# Matching a Greasy Strand Face and Its Acidic Rim on a Plant Lipocalin-Fold Protein

The target was a lipocalin/cytosolic fatty-acid binding domain-containing protein from Pentapetalae. The site on it poses a mixed chemical problem. Its strands present hydrophobic and aromatic residues, among them Ile19, Phe22, Tyr100, Ile101, Tyr107 and Leu109, while nearby loops carry the acids Glu2, Asp8, Asp102, Glu103 and Asp104. A binder has to satisfy both surfaces at once.

The binder was an antibody Fv with a heavy chain (HC) and a light chain (LC), numbered sequentially along each chain. Structures and binding effects alike are computed estimates, and only experiments could confirm them. Each trial was compared with the best design so far, called the reference.

Target sequence: MEVVKNLDIKRYMGKWYEIASFPSFFQPKKGENTSAFYTLNEDGTVHVLNVTFVNGKKDSIEGTAYKADPKSDEAKLKVKFYVPPFLPIIPVTGDYWVLYIDEDYQYVLVGGPTKKYLWAETYG

Starting design, the first reference: VH: QVQLQQPGAELVRPGASVKLSCKASGYTGTFVATNWFKQRPDQGLEWIGRIIADIGVLHYNQKFKDKAILTVDRSSSTAYMQLSSLTSEDSAVYYCTRRKIFPRSPKRTEYWGQGTSVTVSS VL: DVVMTQTPLSLPVSLGDQASISCRSSQTLLNSNGSSTLHWYLQKPGQSPKLLIYKVSNRASGVPDRFSGSGSGTDFTLKISRVEAEDLGVYFCSQVFNKRVTFGGGTKLEIK

Predicted structure:
């Protein structure tokens, strides 16, 4: 599956809001607002803070993103979180593939290797 | 061949509302941004707003936030802009444009309608 | 909002002349990757605007190579190396910053 090549990681940093998820025939959760904060760590990895509001209550989880293949020009990342949030000792890793991004880094389509789940984000 | 169809003219009374249409023909696909612009003869172009219906994006120029409402009917490939509480200041040519936000080609392609001339008169 | 200032407001030329149009922004348009979201449009009489140059220096599809764009930061220039009759009209620069669009006031390219 093709992804963005030569993603400008510095320009990707900051706040992104999830605005749509696919496939849309699953009913979206009402009252849920999801955002992500990406900051570049000194070692070249990305600090990830995901924040979700469900029924007005804030949930968050922190993790670290890194390129799956450091030598590749493809925007295929792994994101590692530790669970549970109150005692973070168990690592969980997911795929974060930047499938499309607009020329101004304002809109992005993200997914994983299979295209079974995709989401759109807008830069905040 | 993409064409954006806009009605040529609308004559409306002060205080009324008008709903301007922008229908695409020959244009298919998803993740399309529609922008609207206002042009008066003695003034340049003003951006009114942008809608990207597939991802729920709606951005307004603050000047037009209480004047314009942007919508899209995806089944007919038609974008709409409703202008309310019309005054003589709203007499202008209004353009719609469309652009894919995730183009496959590195060359930027941007389609413009021919514009609708709105005249607000008593 | 970012204010775009164009000069001159009117540019009379003879066919075959070189023309140069300036656009200045009220703040830098330089992003972190060294590019700027600055575009140029031509509006011929009775027509809608048409994209000529995008992101400072890239010619849109079908635009002849006599059109060139340059500049950085706050100062940008559109040049036409040999003006032809089909080049007459009003030129606008535009920018996109924080999803918002603003235009310069326009430059009318006309025959002396």

## Trial 1: HC R50H + LC K99R

HC Arg50, in CDR-H2, made only slight contact with target Tyr107. LC Lys99, in CDR-L3, hydrogen-bonded to Gln106, Thr122 and the backbone of Tyr123, and packed against Tyr107.

The predicted classification of HC R50H + LC K99R was affinity-neutral, so the reference stayed. HC His50 gained a hydrogen bond to Tyr107. LC Arg99 kept the lysine's contacts and added packing on Gln106 and a hydrogen bond from its own backbone to Asp104. Elsewhere, HC Arg99 formed a salt bridge with Glu103, and LC Ser32 and the backbone of LC Asn33 hydrogen-bonded to Asp8. These additions do not explain the flat result.

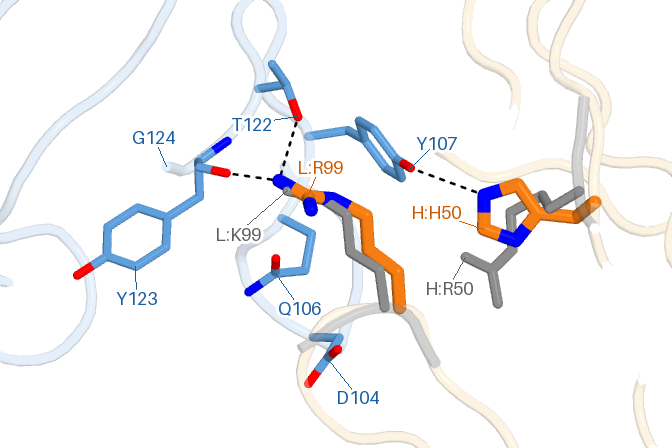
Close-up of HC R50H and LC K99R, with the old side chains gray, the new ones orange and target residues including Asp104, Gln106, Tyr107 and Thr122 blue. Only one of the repeated predictions is pictured each time, with dashes for its possible hydrogen bonds; the description keeps to bonds found in a majority of the models.

## Trial 2: HC F102W + LC K99M

HC Phe102, in CDR-H3, packed against six target residues: Tyr100, Ile101, Asp102, Tyr107, Val108 and Leu109. LC Lys99 held the polar contacts described above.

Binding-wise, the HC F102W + LC K99M variant was predicted to be impaired, and the reference stayed. The model gave no reliable pose, so new contacts could not be read. One likely factor is that methionine cannot replace lysine's hydrogen bonds, but the two swaps were not separated.

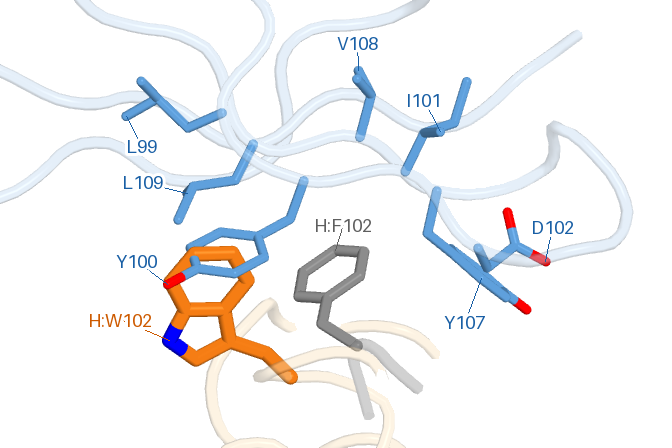
Close-up of HC F102W, laid onto the earlier design's pose, with target residues including Tyr100, Ile101, Tyr107 and Leu109.

## Trial 3: HC D54E + HC I101P + HC F102K

HC Asp54, in CDR-H2, lay at the edge of Ala20 and Phe22. HC Ile101 packed on Tyr107, beside the broad contact made by HC Phe102.

For HC D54E + HC I101P + HC F102K, the predicted effect was strongly unfavorable for binding. The reference stayed. The placement was too uncertain to assign contacts. Lysine probably suited position 102 poorly, since it set a charge against a largely hydrophobic patch.

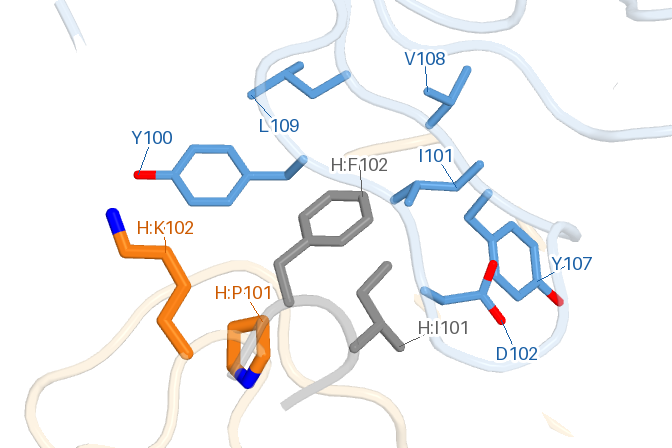
Close-up of HC I101P and HC F102K, laid onto the earlier design's pose, with target residues including Tyr100, Ile101, Tyr107 and Leu109.

## Trial 4: HC R50H + HC P103S + LC K99R

This trial repeated the pair from Trial 1 and added a swap at HC Pro103, a CDR-H3 residue with no steady target contact. HC Arg50 and LC Lys99 began with the contacts already described.

The predicted classification was affinity-enhancing, by a large margin, and this variant became the reference. HC Ser103 itself only grazed Tyr100. HC His50, LC Arg99 and HC Arg99 made the contacts seen in Trial 1, while HC Arg104 newly packed on Glu2 and hydrogen-bonded to its backbone. Because the pair without P103S was neutral, the serine seems to have mattered in this setting, perhaps because losing proline's rigid ring let the loop settle differently.

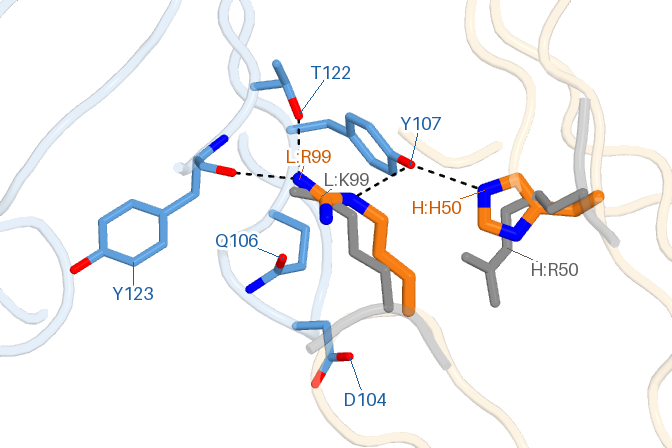
Close-up of HC R50H and LC K99R, with target residues Asp104, Gln106, Tyr107, Thr122 and Tyr123.

## Trial 5: HC I55L + LC K55R

HC Ile55, in CDR-H2, packed on Ile19, Ala20, Phe22 and Ala120. LC Lys55, in CDR-L2, came only marginally near Glu103.

Binding-wise, the HC I55L + LC K55R variant was predicted to be improved, and it became the reference. HC Leu55 packed on Ile19 and Tyr107, a narrower set than before, while LC Arg55 formed a salt bridge with Glu103. That pairing of opposite charges is a plausible source of the gain, though leucine's share could not be separated.

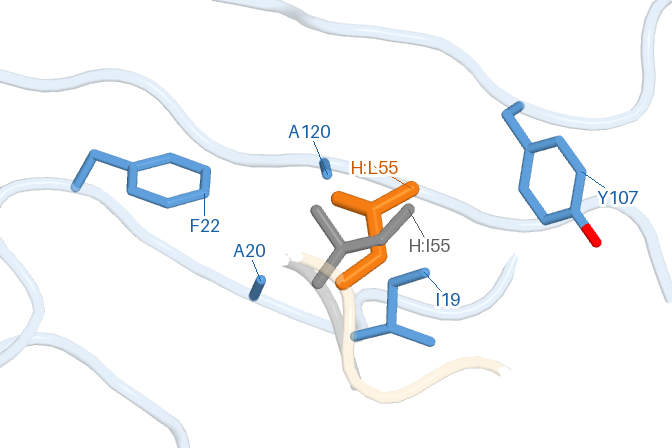
Close-up of HC I55L, with target residues Ile19, Ala20, Phe22, Tyr107 and Ala120.

## Trial 6: HC F102Y + HC R104L

HC Phe102 packed on Tyr100, Ile101, Tyr107, Val108 and Leu109. HC Arg104, also in CDR-H3, formed a salt bridge with Glu2, hydrogen-bonded to the backbones of Glu2 and Leu99, and packed on Glu2, Val3 and Tyr100.

For HC F102Y + HC R104L, the predicted effect was strongly unfavorable for binding, and the reference stayed. No dependable pose emerged. Leucine carries no charge to pair with Glu2, which probably contributed.

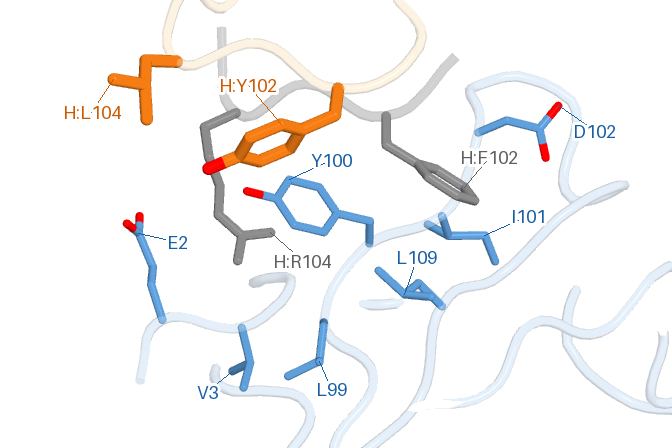
Close-up of HC F102Y and HC R104L, laid onto the earlier design's pose, with target residues including Glu2, Val3, Leu99 and Tyr100.

## Trial 7: HC L55R + HC R104H

HC Leu55 packed on Ile19 and Tyr107, and HC Arg104 held its cluster around Glu2.

The predicted classification of HC L55R + HC R104H was affinity-reducing, by a large margin. The reference stayed. The modelled position was not trustworthy enough to describe. A likely cost was placing arginine's charge where leucine had met hydrophobic Ile19.

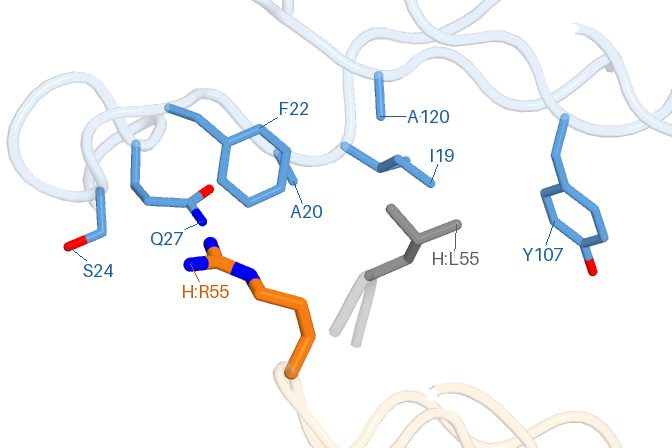
Close-up of HC L55R, laid onto the earlier design's pose, with target residues including Ile19, Ala20, Phe22 and Tyr107.

## Trial 8: HC S103I + HC R108Y

HC Ser103 lightly touched Tyr100. HC Arg108, at the far end of CDR-H3, formed a salt bridge with Glu103.

Binding-wise, the HC S103I + HC R108Y variant was predicted to be severely impaired, so the reference stayed. Its contacts remained unresolved. Tyrosine could not supply the positive charge that had paired with Glu103, a probable part of the loss.

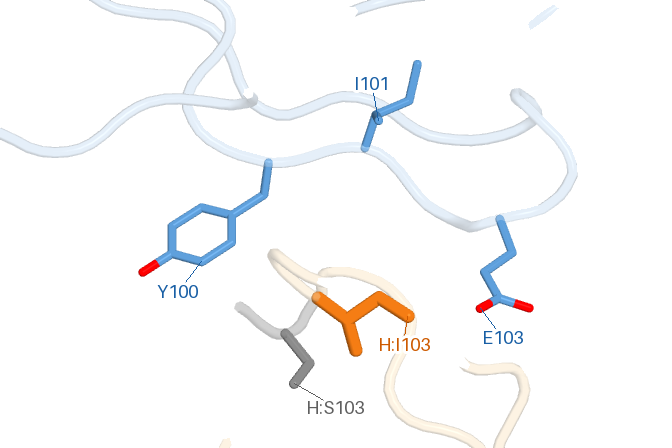
Close-up of HC S103I, with target residues Tyr100, Ile101 and Glu103.

## Trial 9: HC F31N + HC L55W

HC Phe31, in CDR-H1, packed on Phe22, while HC Leu55 covered Ile19 and Tyr107.

For HC F31N + HC L55W, the predicted effect was strongly unfavorable for binding. The reference stayed, and the model did not settle on a believable arrangement. Asparagine is smaller and polar, so it probably made a poor partner for Phe22. Tryptophan's effect could not be separated.

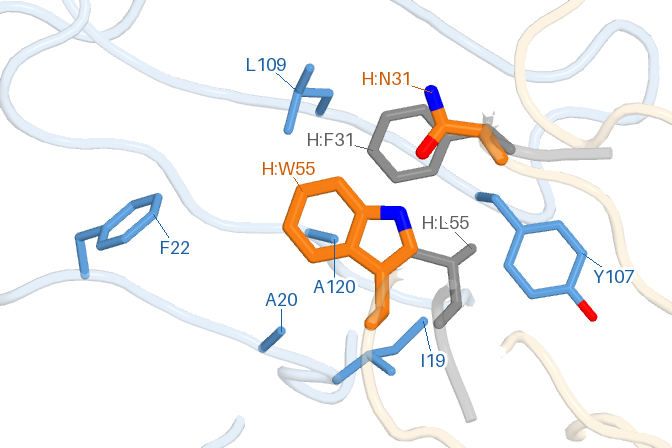
Close-up of HC F31N and HC L55W, with target residues including Ile19, Phe22, Tyr107 and Leu109.

## Trial 10: HC L55V + HC R104Y

The swaps fell on HC Leu55, against Ile19 and Tyr107, and on HC Arg104, bound to Glu2 and its neighbors.

The predicted classification of HC L55V + HC R104Y was affinity-reducing, again by a large margin, and the reference stayed. No new contacts could be assigned with confidence. Tyrosine lacks the positive charge that arginine had offered Glu2, the likelier of the two costs.

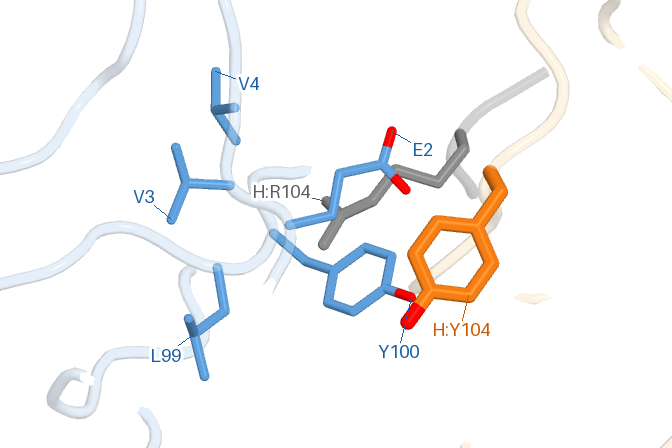
Close-up of HC R104Y, laid onto the earlier design's pose, with target residues Glu2, Val3, Val4, Leu99 and Tyr100.

## Trial 11: HC D54E + HC F102Y + HC R108G

HC Asp54 brushed Phe22, HC Phe102 packed across the strands, and HC Arg108 paired with Glu103.

Binding-wise, the HC D54E + HC F102Y + HC R108G variant was predicted to be severely impaired. The reference stayed. The pose was again unreliable. Glycine has no side chain with which to hold Glu103, which may account for part of the drop.

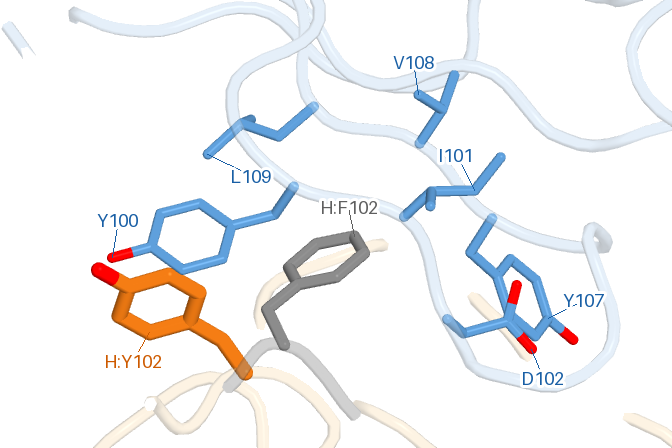
Close-up of HC F102Y, laid onto the earlier design's pose, with target residues including Tyr100, Ile101, Tyr107 and Leu109.

## Trial 12: HC F102K + HC R104Y

Both swaps lay in CDR-H3: HC Phe102 on the hydrophobic strands and HC Arg104 at Glu2.

For HC F102K + HC R104Y, the predicted effect was strongly unfavorable for binding, and the reference stayed. The new side chains could not be placed securely. The pair probably mismatched the site's chemistry, bringing a charge to the greasy patch and removing one from the acid.

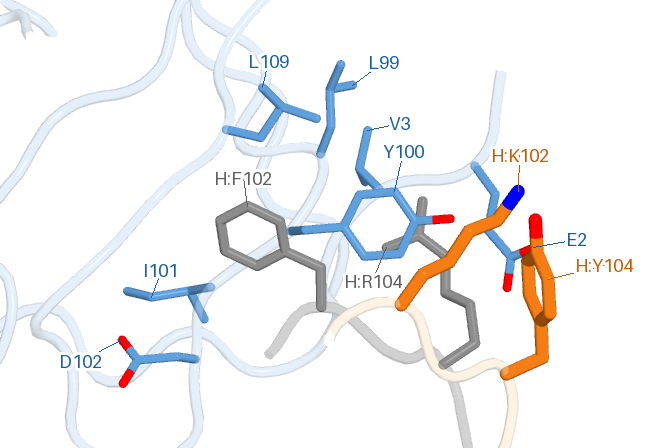
Close-up of HC F102K and HC R104Y, laid onto the earlier design's pose, with target residues including Glu2, Leu99, Tyr100 and Ile101.

## Trial 13: HC L55Y + HC R104F + LC R99K

HC Leu55 and HC Arg104 kept their earlier roles. LC Arg99 packed on Gln106 and Tyr107 and hydrogen-bonded to Thr122 and the backbone of Tyr123.

The predicted classification of HC L55Y + HC R104F + LC R99K was affinity-reducing, by a large margin. The reference stayed, with no clear pose for the variant. Lysine had served at LC 99 in the starting design, so the loss of HC Arg104's charge is a likelier contributor.

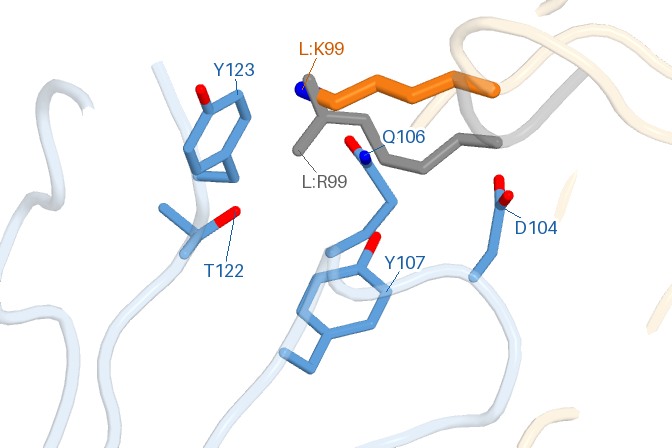
Close-up of LC R99K, laid onto the earlier design's pose, with target residues Asp104, Gln106, Tyr107, Thr122 and Tyr123.

## Trial 14: HC D54E + HC L55I

HC Asp54 grazed Phe22, and HC Leu55 packed on Ile19 and Tyr107.

Binding-wise, the HC D54E + HC L55I variant was predicted to be impaired, and the reference stayed. HC Glu54 lightly touched Ala20 and Phe22. HC Ile55 packed on Ile19, Ala20, Phe22, Tyr107 and Ala120, more residues than leucine had reached. The contacts therefore do not explain the decline.

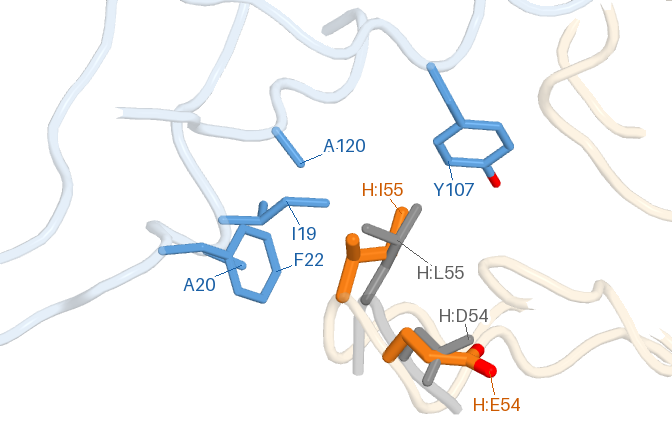
Close-up of HC D54E and HC L55I, with target residues Ile19, Ala20, Phe22, Tyr107 and Ala120.

## Trial 15: HC I101Y + HC F102L + LC N33K

HC Ile101 packed on Tyr107, next to HC Phe102 on the strands. LC Asn33, in CDR-L1, packed on Asp8 and hydrogen-bonded to it through its own backbone.

For HC I101Y + HC F102L + LC N33K, the predicted effect was strongly unfavorable for binding, and the reference stayed. HC Tyr101 packed on Asp102 and Tyr107 and hydrogen-bonded to Asp102. HC Leu102 no longer reached Val108 or Leu109, and LC Lys33 barely met Asp8. HC His50, Ile52 and Leu55 also lost contacts, which outweighed small gains at HC His59, Ser103 and Arg104. Leucine's lack of an aromatic ring may have weakened the strand contact.

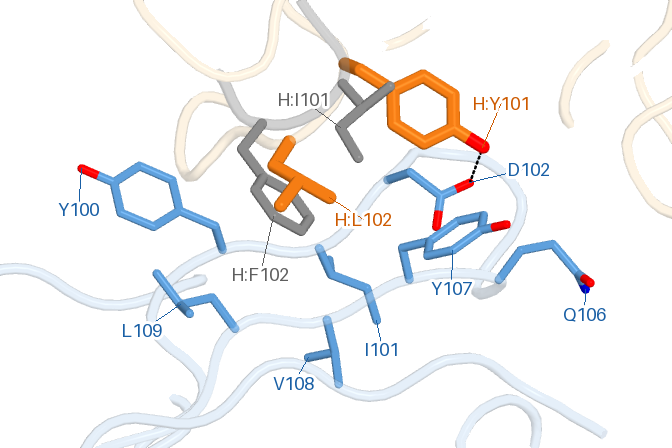
Close-up of HC I101Y and HC F102L, with target residues including Tyr100, Ile101, Asp102, Tyr107 and Leu109.

## The final design

The variant from Trial 5 remained the best. It carried HC R50H, HC I55L, HC P103S, LC K55R and LC K99R, and was predicted to bind far better than the starting design.

Final design: VH: QVQLQQPGAELVRPGASVKLSCKASGYTGTFVATNWFKQRPDQGLEWIGHIIADLGVLHYNQKFKDKAILTVDRSSSTAYMQLSSLTSEDSAVYYCTRRKIFSRSPKRTEYWGQGTSVTVSS VL: DVVMTQTPLSLPVSLGDQASISCRSSQTLLNSNGSSTLHWYLQKPGQSPKLLIYRVSNRASGVPDRFSGSGSGTDFTLKISRVEAEDLGVYFCSQVFNRRVTFGGGTKLEIK

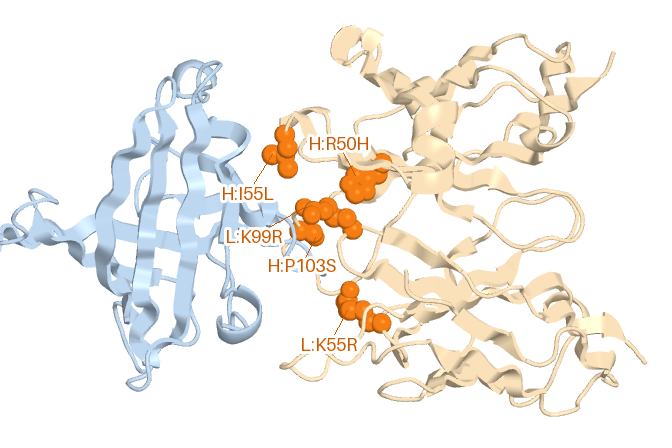
The whole final complex, with the target pale blue, the binder pale orange and the side chains that differ from the start shown as orange spheres.

## What this target wants from a binder

The predictions favored an aromatic, uncharged side chain at HC 102, against Tyr100, Ile101, Tyr107, Val108 and Leu109. Phenylalanine served there; tryptophan, tyrosine, lysine and leucine all appeared in weaker variants, though always alongside other swaps.

They also favored arginine at HC 104, facing Glu2. Leucine, histidine, tyrosine and phenylalanine all accompanied large predicted losses, again never alone. Arginines at HC 99, HC 108 and LC 55 faced Glu103, and losing the one at HC 108 was costly in both combinations tried.

At HC 55, a mid-sized hydrophobic residue looked best. Leucine was in the best design, while isoleucine, valine, arginine, tryptophan and tyrosine fell behind in combinations. HC Phe31 suited Phe22, and HC Ile101 suited Tyr107. At HC 103, serine looked better than proline, while isoleucine lost ground together with R108Y. LC 99 favored a long, basic side chain able to hydrogen-bond with Thr122 and the Tyr123 backbone; arginine and lysine both looked workable.

The predictions advise against placing charge on the hydrophobic strands, removing positive charge beside Glu2 or Glu103, and judging a swap by its number of contacts alone.